# Mutating a nanobody against a bacterial PqqD family protein

Target, a bacterial PqqD family protein: MATLDQFPQRDGLYRIMPDAVAVHDRYQDRVRMLDRVASEIWLRADGETSLRDIARDIAVLGNVPIDVMYQTASILAVLMNSEGILYSSNTPETLPYHLQIPQEDQDLDRMLASMVAAGWLNQ

Starting nanobody (both chains are numbered sequentially): QVQLVESGGGLVQPGGSLRLSCAASGFTVDDYLIAWFRQAPGKEREGVSWLLIRRGVTTYVDSVKDRFTISRHNANNTVYLQMNMLKPEDTAIYYCAAGDPARILENVGGFDYWGQGTQVTVSS

Structure prediction before any mutation:
């Protein structure tokens, strides 16, 4: 629950699948298919929305008690951080272009420039 | 053979303390998310505290924060829940559980191993 006032940020390219978000874990070079709730957190993890507000939105959408969703969101944010696909900050931040929208919706040249600027492509 | 065994439950007065133990065998706790859950009569099982040992990360549900502490003892493959300032609403069966972090991210609530539970009763 200590993380509820932080601002989670996506840290991986992703694709939207019918029942899940598929995230590329660039550190282990593998694709992770996220749980339904983890996918909903991922899609809202724009660096500008607190985990508290994310959890509230999901609880309303799913008609889930807010205390249950706060607990679930906190655990999942910790796990995604420990796996290197999500980071949290104490202040709002704007994501780089390549993390703002699903990979399949991006302009290729703009995506590559954004990745270069973030230091992803010289690795 | 994989096993989780809880101990340390009992009857305690409000304001008292108990220390629960979760002894693991057949696997090392270092590779898992370790959790304490509890289930009060007539209620659904709820998470209480979590320890991700490889990262040294702990978290707690708000109702027990600052009263409960999850920890581990490397030498005996055991995880503890120190419960202070106990209240009647903490009365429940407490369960230890272990789950692979990557599997939980793919299916939340999918803990691989569960203990049998230990009763905690806080009577006024």
């Amino acid at each position: 629950m200590a993380t509820l006032d932080q601002f989670p940020q996506r840290d991986g390219l992703y694709r939207i699948m019918p029942d899940a978000v598929a995230v590329h874990d660039r550190y282990q070079d593998r694709v992770r298919m996220l749980d339904r709730v983890a996918s909903e957190i991922w899609l809202r993890a724009d660096g500008e929305t607190s985990l508290r507000d994310i959890a509230r939105d999901i609880a309303v959408l799913g008609n889930v008690p807010i205390d249950v969703m706060y607990q679930t969101a906190s655990i999942l944010a910790v796990l995604m951080n420990s796996e290197g696909i999500l980071y949290s900050s104490n202040t709002p931040e704007t994501l780089p272009y390549h993390l703002q929208i699903p990979q399949e919706d991006q302009d290729l040249d703009r995506m590559l420039a954004s990745m270069v600027a973030a230091g992803w492509l010289n690795q | 053979q994989v096993q989780l065994v809880e101990s340390g439950g009992g009857l305690v007065q409000p304001g008292g303390s108990l220390r629960l133990s979760c002894a693991a065998s057949g696997f090392t706790v270092d590779d898992y998310l370790i959790a304490w859950f509890r289930q009060a009569p007539g209620k659904e099982r709820e998470g209480v505290s979590w320890l991700l040992i490889r990262r040294g990360v702990t978290t707690y549900v708000d109702s027990v924060k600052d009263r409960f502490t999850i920890s581990r003892h490397n030498a005996n493959n055991t995880v503890y829940l120190q419960m202070n300032m106990l209240k009647p609403e903490d009365t429940a069966i407490y369960y230890c559980a272990a789950g692979d972090p990557a599997r939980i991210l793919e299916n939340v609530g999918g803990f691989d191993y569960w203990g049998q539970g230990t009763q905690v009763t806080v009577s006024s």

Nothing here is measured: all structures and effects on binding are computed predictions.

## Glu106Gly + Val108Asn

In the Glu106Gly + Val108Asn variant, the predicted interaction with the target is greatly weakened. In the parent sequence, CDR3's Val108 rests against target Asp35 and Leu76 and hydrogen-bonds to Asp35 through its backbone, while Glu106 only grazes the target. The variant has no reliable pose, perhaps because asparagine packs poorly or glycine loosens the loop.

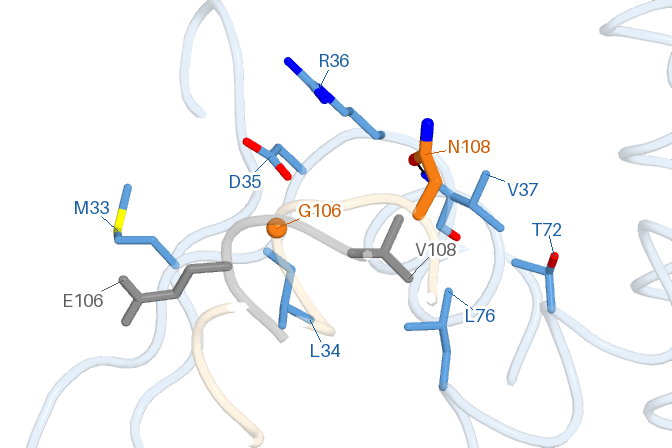
Glu106Gly + Val108Asn near target Met33, Asp35 and Leu76, with old side chains gray, new ones orange and target residues blue. Only one of the repeated predictions is pictured each time, with dashes for its possible hydrogen bonds; the text counts only contacts that most of the models share.

## Asn107Gln

The Asn107Gln variant is predicted to bind less tightly than the parent sequence. Both amides merely brush target Asp35 from CDR3, so the contacts do not explain the loss.

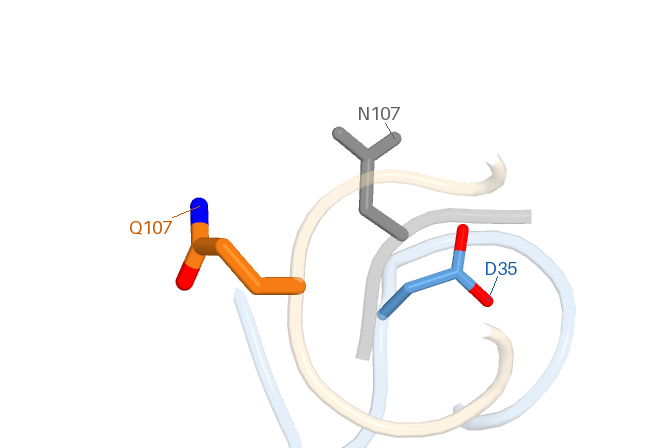
Asn107Gln beside target Asp35.

## Arg54Lys + Ala102Gln + Val108Thr

Given Arg54Lys + Ala102Gln + Val108Thr, the variant is expected to surpass the parent sequence in binding, and it becomes the new parent. Threonine keeps valine's branched shape but adds a hydroxyl: Thr108 retains the backbone bond to target Asp35, adds a side-chain bond to it, and packs against Val37 and Leu76.

Where Ala102 hardly reached target Arg32, Gln102 hydrogen-bonds to it and to the Met33 backbone. Lys54, in CDR2, only skims target Ser82 and Glu83. The new hydrogen bonds plausibly help, but no mutation can be credited alone.

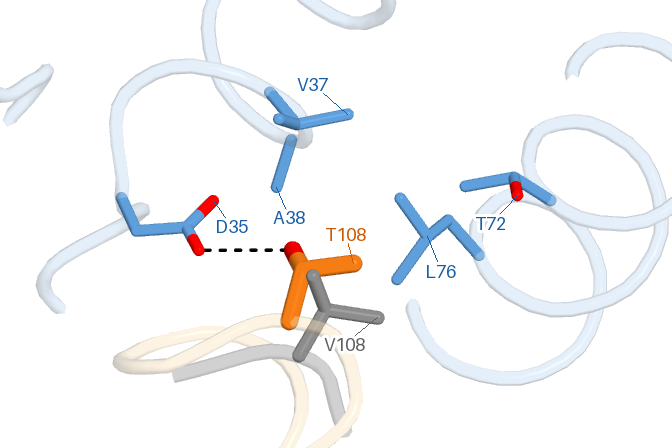
Val108Thr among target Asp35, Val37 and Leu76.

## Arg55Phe + Pro101Glu + Thr108Pro

Owing to Arg55Phe + Pro101Glu + Thr108Pro, the modelled complex weakens sharply. No dependable pose emerges. Phenylalanine cannot reproduce Arg55's hydrogen bonds to target Asn81, and proline lacks both the hydroxyl and the backbone NH available to Thr108 for bonding with target Asp35. The replaced Pro101 also lay against target Leu79, leaving several possible causes.

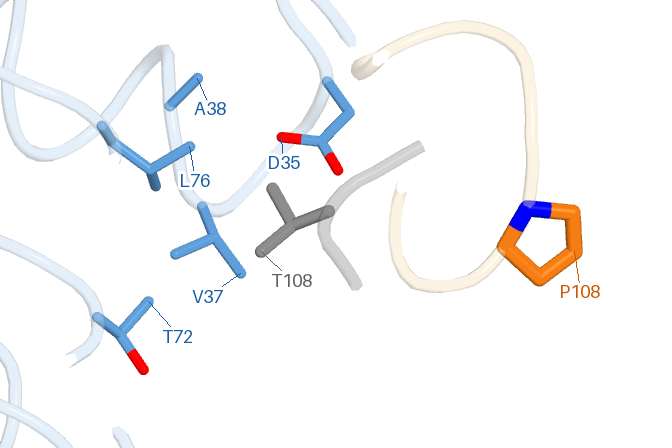
Thr108Pro, laid onto the parent's pose, near target Asp35, Val37 and Leu76.

## Trp50Glu + Arg55Leu + Pro101Arg

Under Trp50Glu + Arg55Leu + Pro101Arg, predicted affinity drops steeply. The variant cannot be placed with confidence. Binder Trp50 and Pro101 covered Ile75 and Leu79 on a target helix, so charges may be costly at these greasy spots, and Leu55 also gives up arginine's hydrogen bonding.

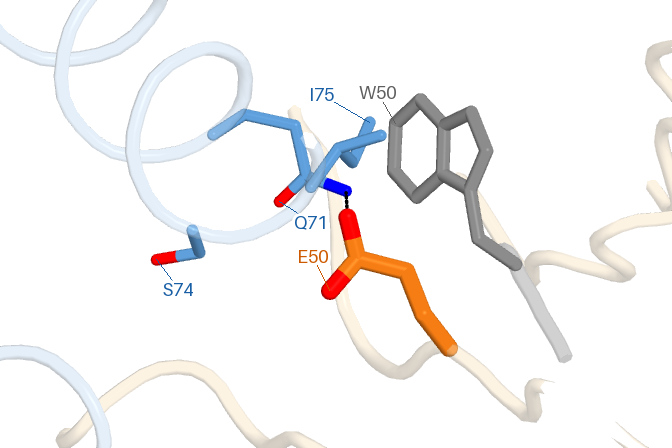
Trp50Glu by target Gln71, Ser74 and Ile75.

## Gly99Gln + Pro101Glu

In the Gly99Gln + Pro101Glu variant, the predicted interaction is strengthened, and both mutations join the parent sequence. Glu101 packs against target Leu79 as proline did, presumably through its methylene groups, so this position can accept a charge. Position 99 makes no steady contact before or after.

In CDR2, Leu52, Arg55 and Thr59 gain packing on target Ile75, Val78 and Gln71, respectively. Binder Leu33 loses target Leu79, and Gln102 loses Arg32. The benefit may come from this resettling along the helix.

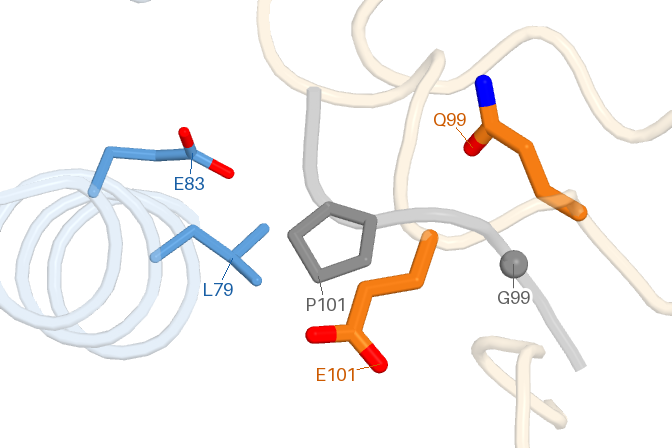
Gly99Gln + Pro101Glu with target Leu79 and Glu83.

## Arg103Tyr

The Arg103Tyr variant is predicted to bind about as tightly as the parent sequence. Neither side chain steadily touches the target, which probably explains this CDR3 position's tolerance. Arg103 stays.

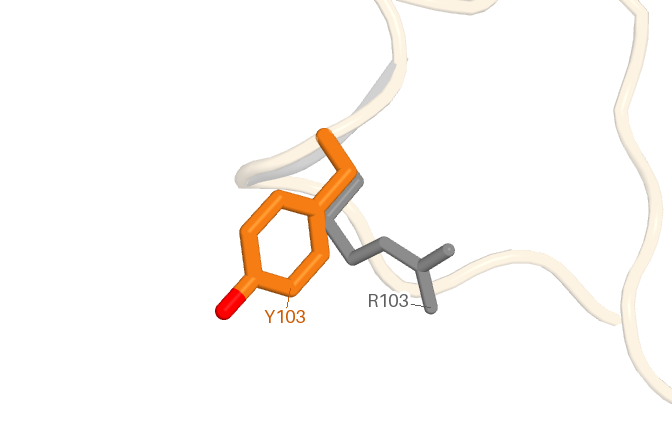
Arg103Tyr, with no target residue close enough to draw.

## Val57Phe + Leu105Lys + Glu106Arg

Given Val57Phe + Leu105Lys + Glu106Arg, the variant is expected to fall far short of the parent sequence in binding. Its placement is uncertain, and each mutation offers a possible reason. Lysine brings charge to Leu105's hydrophobic seat among target Leu34, Leu76, Leu79 and Met80. Arginine replaces Glu106's salt bridge to target Arg32 with potential repulsion, and phenylalanine adds bulk where Val57 meets target Val78.

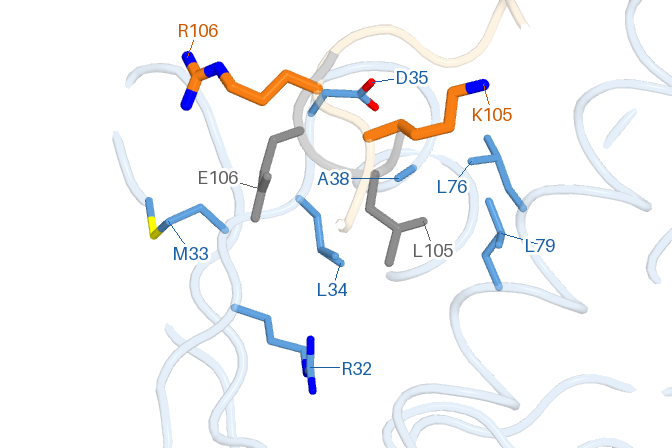
Leu105Lys + Glu106Arg near target Arg32, Leu34, Leu76 and Leu79.

## Glu101Val + Glu106Ala + Thr108Val

Owing to Glu101Val + Glu106Ala + Thr108Val, the computed complex weakens greatly. No convincing pose remains. Alanine cannot form the salt bridge to target Arg32, Val108 lacks the hydroxyl that bonded to target Asp35, and Val101 shortens a side chain touching target Leu79. The starting nanobody docks with Val108, so that reversion alone seems an unlikely cause.

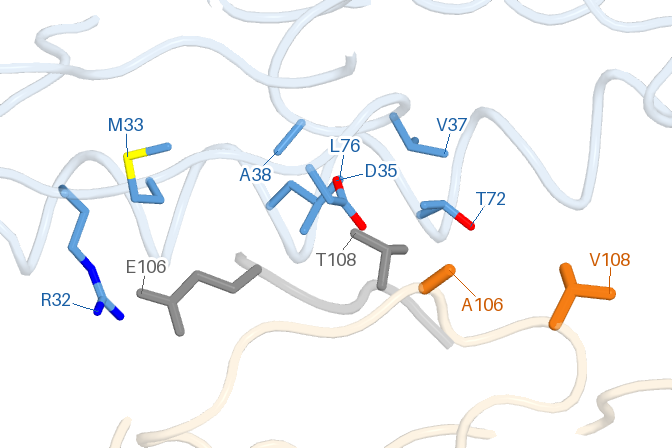
Glu106Ala + Thr108Val, laid onto the parent's pose, near target Arg32, Asp35 and Leu76.

## Arg55Trp

Under Arg55Trp, predicted affinity goes down sharply. Tryptophan still lies against target Val78 and Ser82, but arginine's hydrogen bond to Ser82 disappears. A rigid ring seems a poor substitute for a flexible donor here.

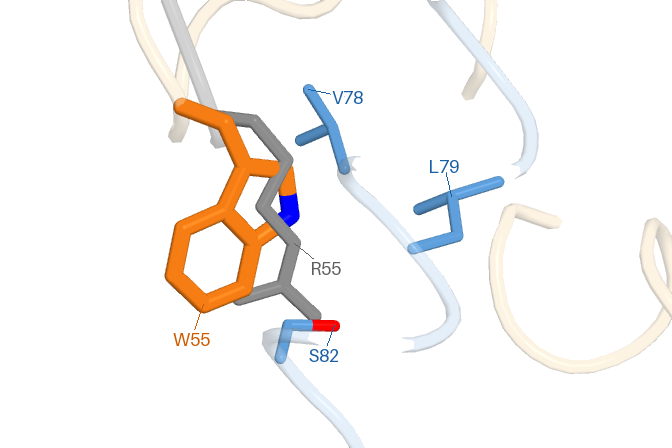
Arg55Trp against target Val78, Leu79 and Ser82.

## Arg55Leu

In the Arg55Leu variant, the predicted interaction is weakened, though less severely than with tryptophan. Leucine touches target Val78, Ser82 and now Leu79, but cannot hydrogen-bond through its side chain. Binder Leu52 and Leu105 also lose their packing on target Ile75 and Leu76, respectively. The added hydrophobic contact apparently does not repay these losses.

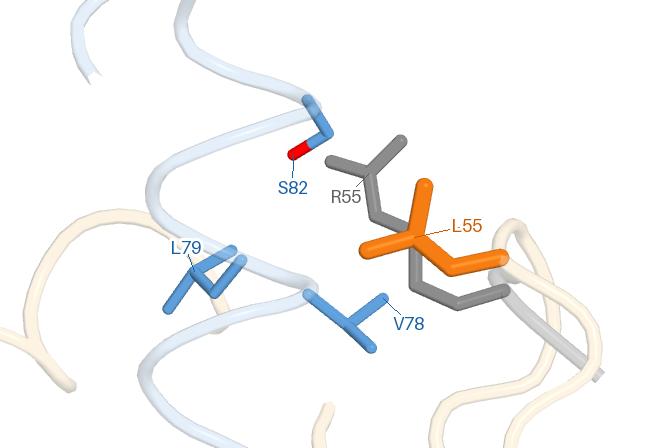
Arg55Leu beside target Val78, Leu79 and Ser82.

## Ile104Val + Leu105Ala + Glu106Asp

The Ile104Val + Leu105Ala + Glu106Asp variant is predicted to bind far less tightly than the parent sequence. It finds no trustworthy pose. All three side chains shrink, which probably leaves gaps around target Leu79 and its hydrophobic neighbours and shortens the acid's reach toward target Arg32.

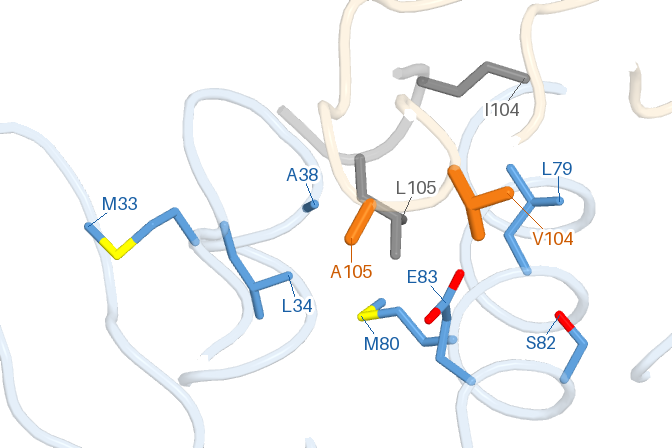
Ile104Val + Leu105Ala near target Leu34, Leu79 and Met80.

## Glu101Ala

Given Glu101Ala, the variant is expected to fall far below the parent sequence in binding. Alanine loses the contact with target Leu79 that both proline and glutamate made, suggesting that reach matters here. Farther away, binder Leu52, Arg55 and Asp62 lose packing on target Ile75, Val78 and Asp67, respectively.

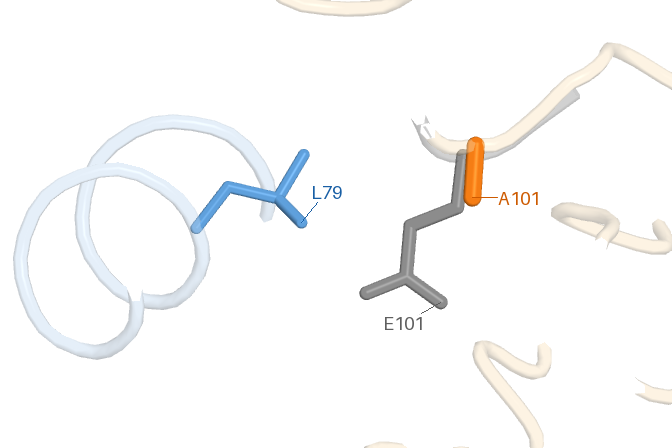
Glu101Ala next to target Leu79.

## Arg55Val + Ile104Phe

Owing to Arg55Val + Ile104Phe, the modelled complex weakens substantially. Phe104 extends isoleucine's contact with target Leu79 to Ile75 and Leu76, but Val55 loses target Val78 and the Ser82 hydrogen bond. Binder Glu101 nears the like-charged target Glu83, and framework Asp62 loses its backbone bond to target Asp67. Since replacing Arg55 alone is already costly, phenylalanine's own effect remains unclear.

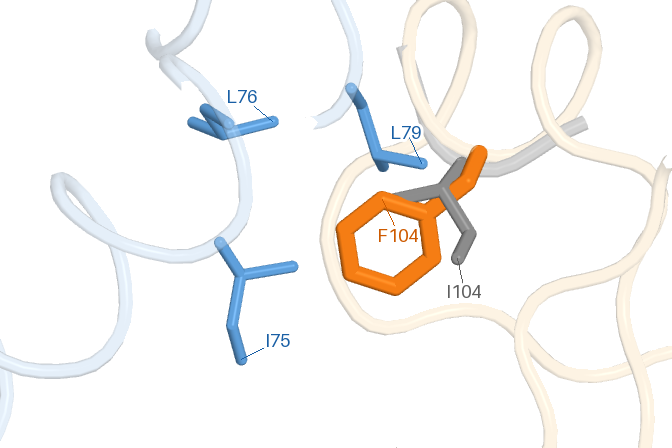
Ile104Phe against target Ile75, Leu76 and Leu79.

## Leu52Tyr

Under Leu52Tyr, predicted affinity falls a long way. Leucine packed against target Ile75 and Leu79, whereas tyrosine hydrogen-bonds to target Glu83 in a shifted pose. Binder Arg55 gains a salt bridge to Glu83 but approaches the positive target Arg32, while Thr59 and Tyr60 lose hold of target Gln71. The larger, polar ring seems to unseat CDR2 from its place on the helix.

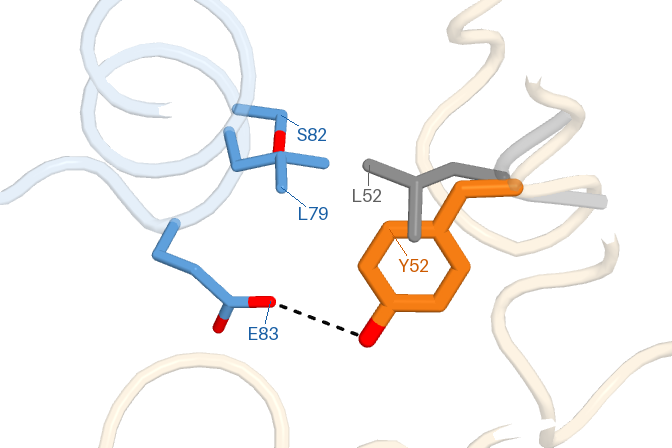
Leu52Tyr with target Leu79, Ser82 and Glu83, the old binder laid onto the new pose.

## Ile53Val

In the Ile53Val variant, the predicted interaction is strengthened, and the mutation is kept. Neither residue makes steady contact with the target. Nearby, binder Arg55 moves its packing from target Val78 and Ser82 to Leu79 while keeping the Ser82 hydrogen bond. A subtle adjustment of CDR2 is possible, but the contacts do not establish the cause.

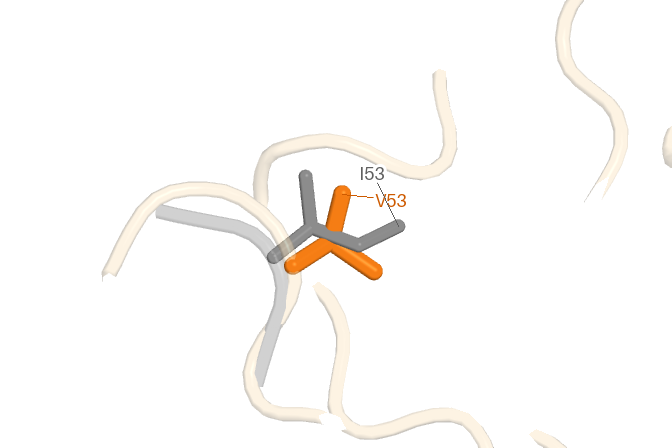
Ile53Val, with no target residue near enough to show.

## Leu105Pro

The Leu105Pro variant is predicted to bind much less tightly than the parent sequence. No credible pose is found. Leu105 both fills the patch formed by target Leu34, Leu76, Leu79 and Met80 and makes a backbone-to-backbone hydrogen bond with target Asp35. Proline is shorter, lacks a backbone NH and constrains the loop, so it probably disrupts both roles.

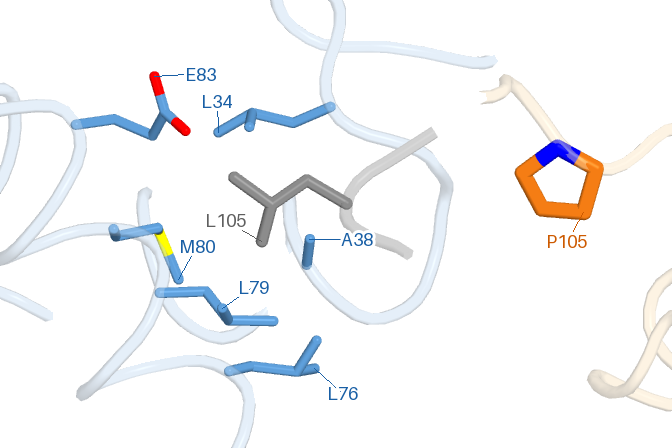
Leu105Pro, laid onto the parent's pose, among target Leu34, Leu76, Leu79 and Met80.

## The resulting nanobody

The best design carries Ile53Val + Arg54Lys + Gly99Gln + Pro101Glu + Ala102Gln + Val108Thr. It has a confidently modelled interface and is predicted to bind far better than the starting nanobody.

Final sequence: QVQLVESGGGLVQPGGSLRLSCAASGFTVDDYLIAWFRQAPGKEREGVSWLLVKRGVTTYVDSVKDRFTISRHNANNTVYLQMNMLKPEDTAIYYCAAQDEQRILENTGGFDYWGQGTQVTVSS

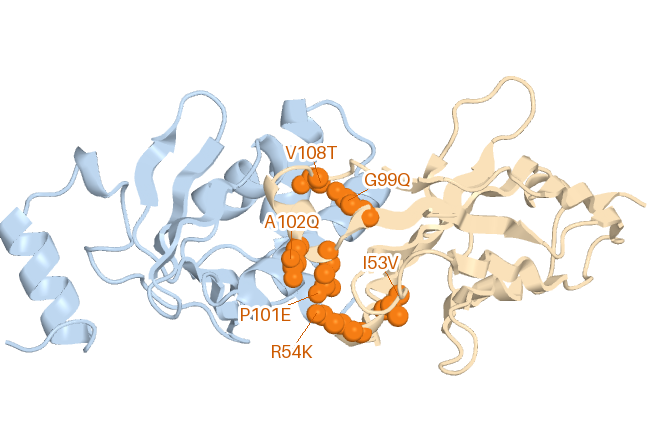
The whole final complex, with the target pale blue, the binder pale orange and side chains that differ from the start as orange spheres.

## What this target wants from a binder

The predictions favor hydrophobic coverage of the target helix around Ile75, Leu76 and Leu79, flanked by hydrogen bonds. In CDR3, that means leucine at 105 with its backbone bonded to target Asp35, and a side chain at 101 long enough to reach Leu79. Ile104, an acidic Glu106 near target Met33 and Arg32, and a small, hydroxyl-bearing Thr108 at Asp35 also appear suitable, although none is tested alone.

In CDR2, the predictions favor an aliphatic leucine at 52 and a flexible arginine at 55 that hydrogen-bonds to target Ser82. Trp50 and Val57 add nonpolar packing along the helix, while Thr59 and framework residues 60 to 62 extend the interface to target Gln71 and Asp67.

The changes to avoid, by these predictions, are proline at 105, alanine at 101, tyrosine at 52, hydrophobic replacements at 55 and glutamine at 107. Combinations that shrink or charge Leu105 or replace Glu106 also fare badly. Positions without direct contact still deserve attention: 103 tolerates tyrosine, and valine at 53 improves predicted binding.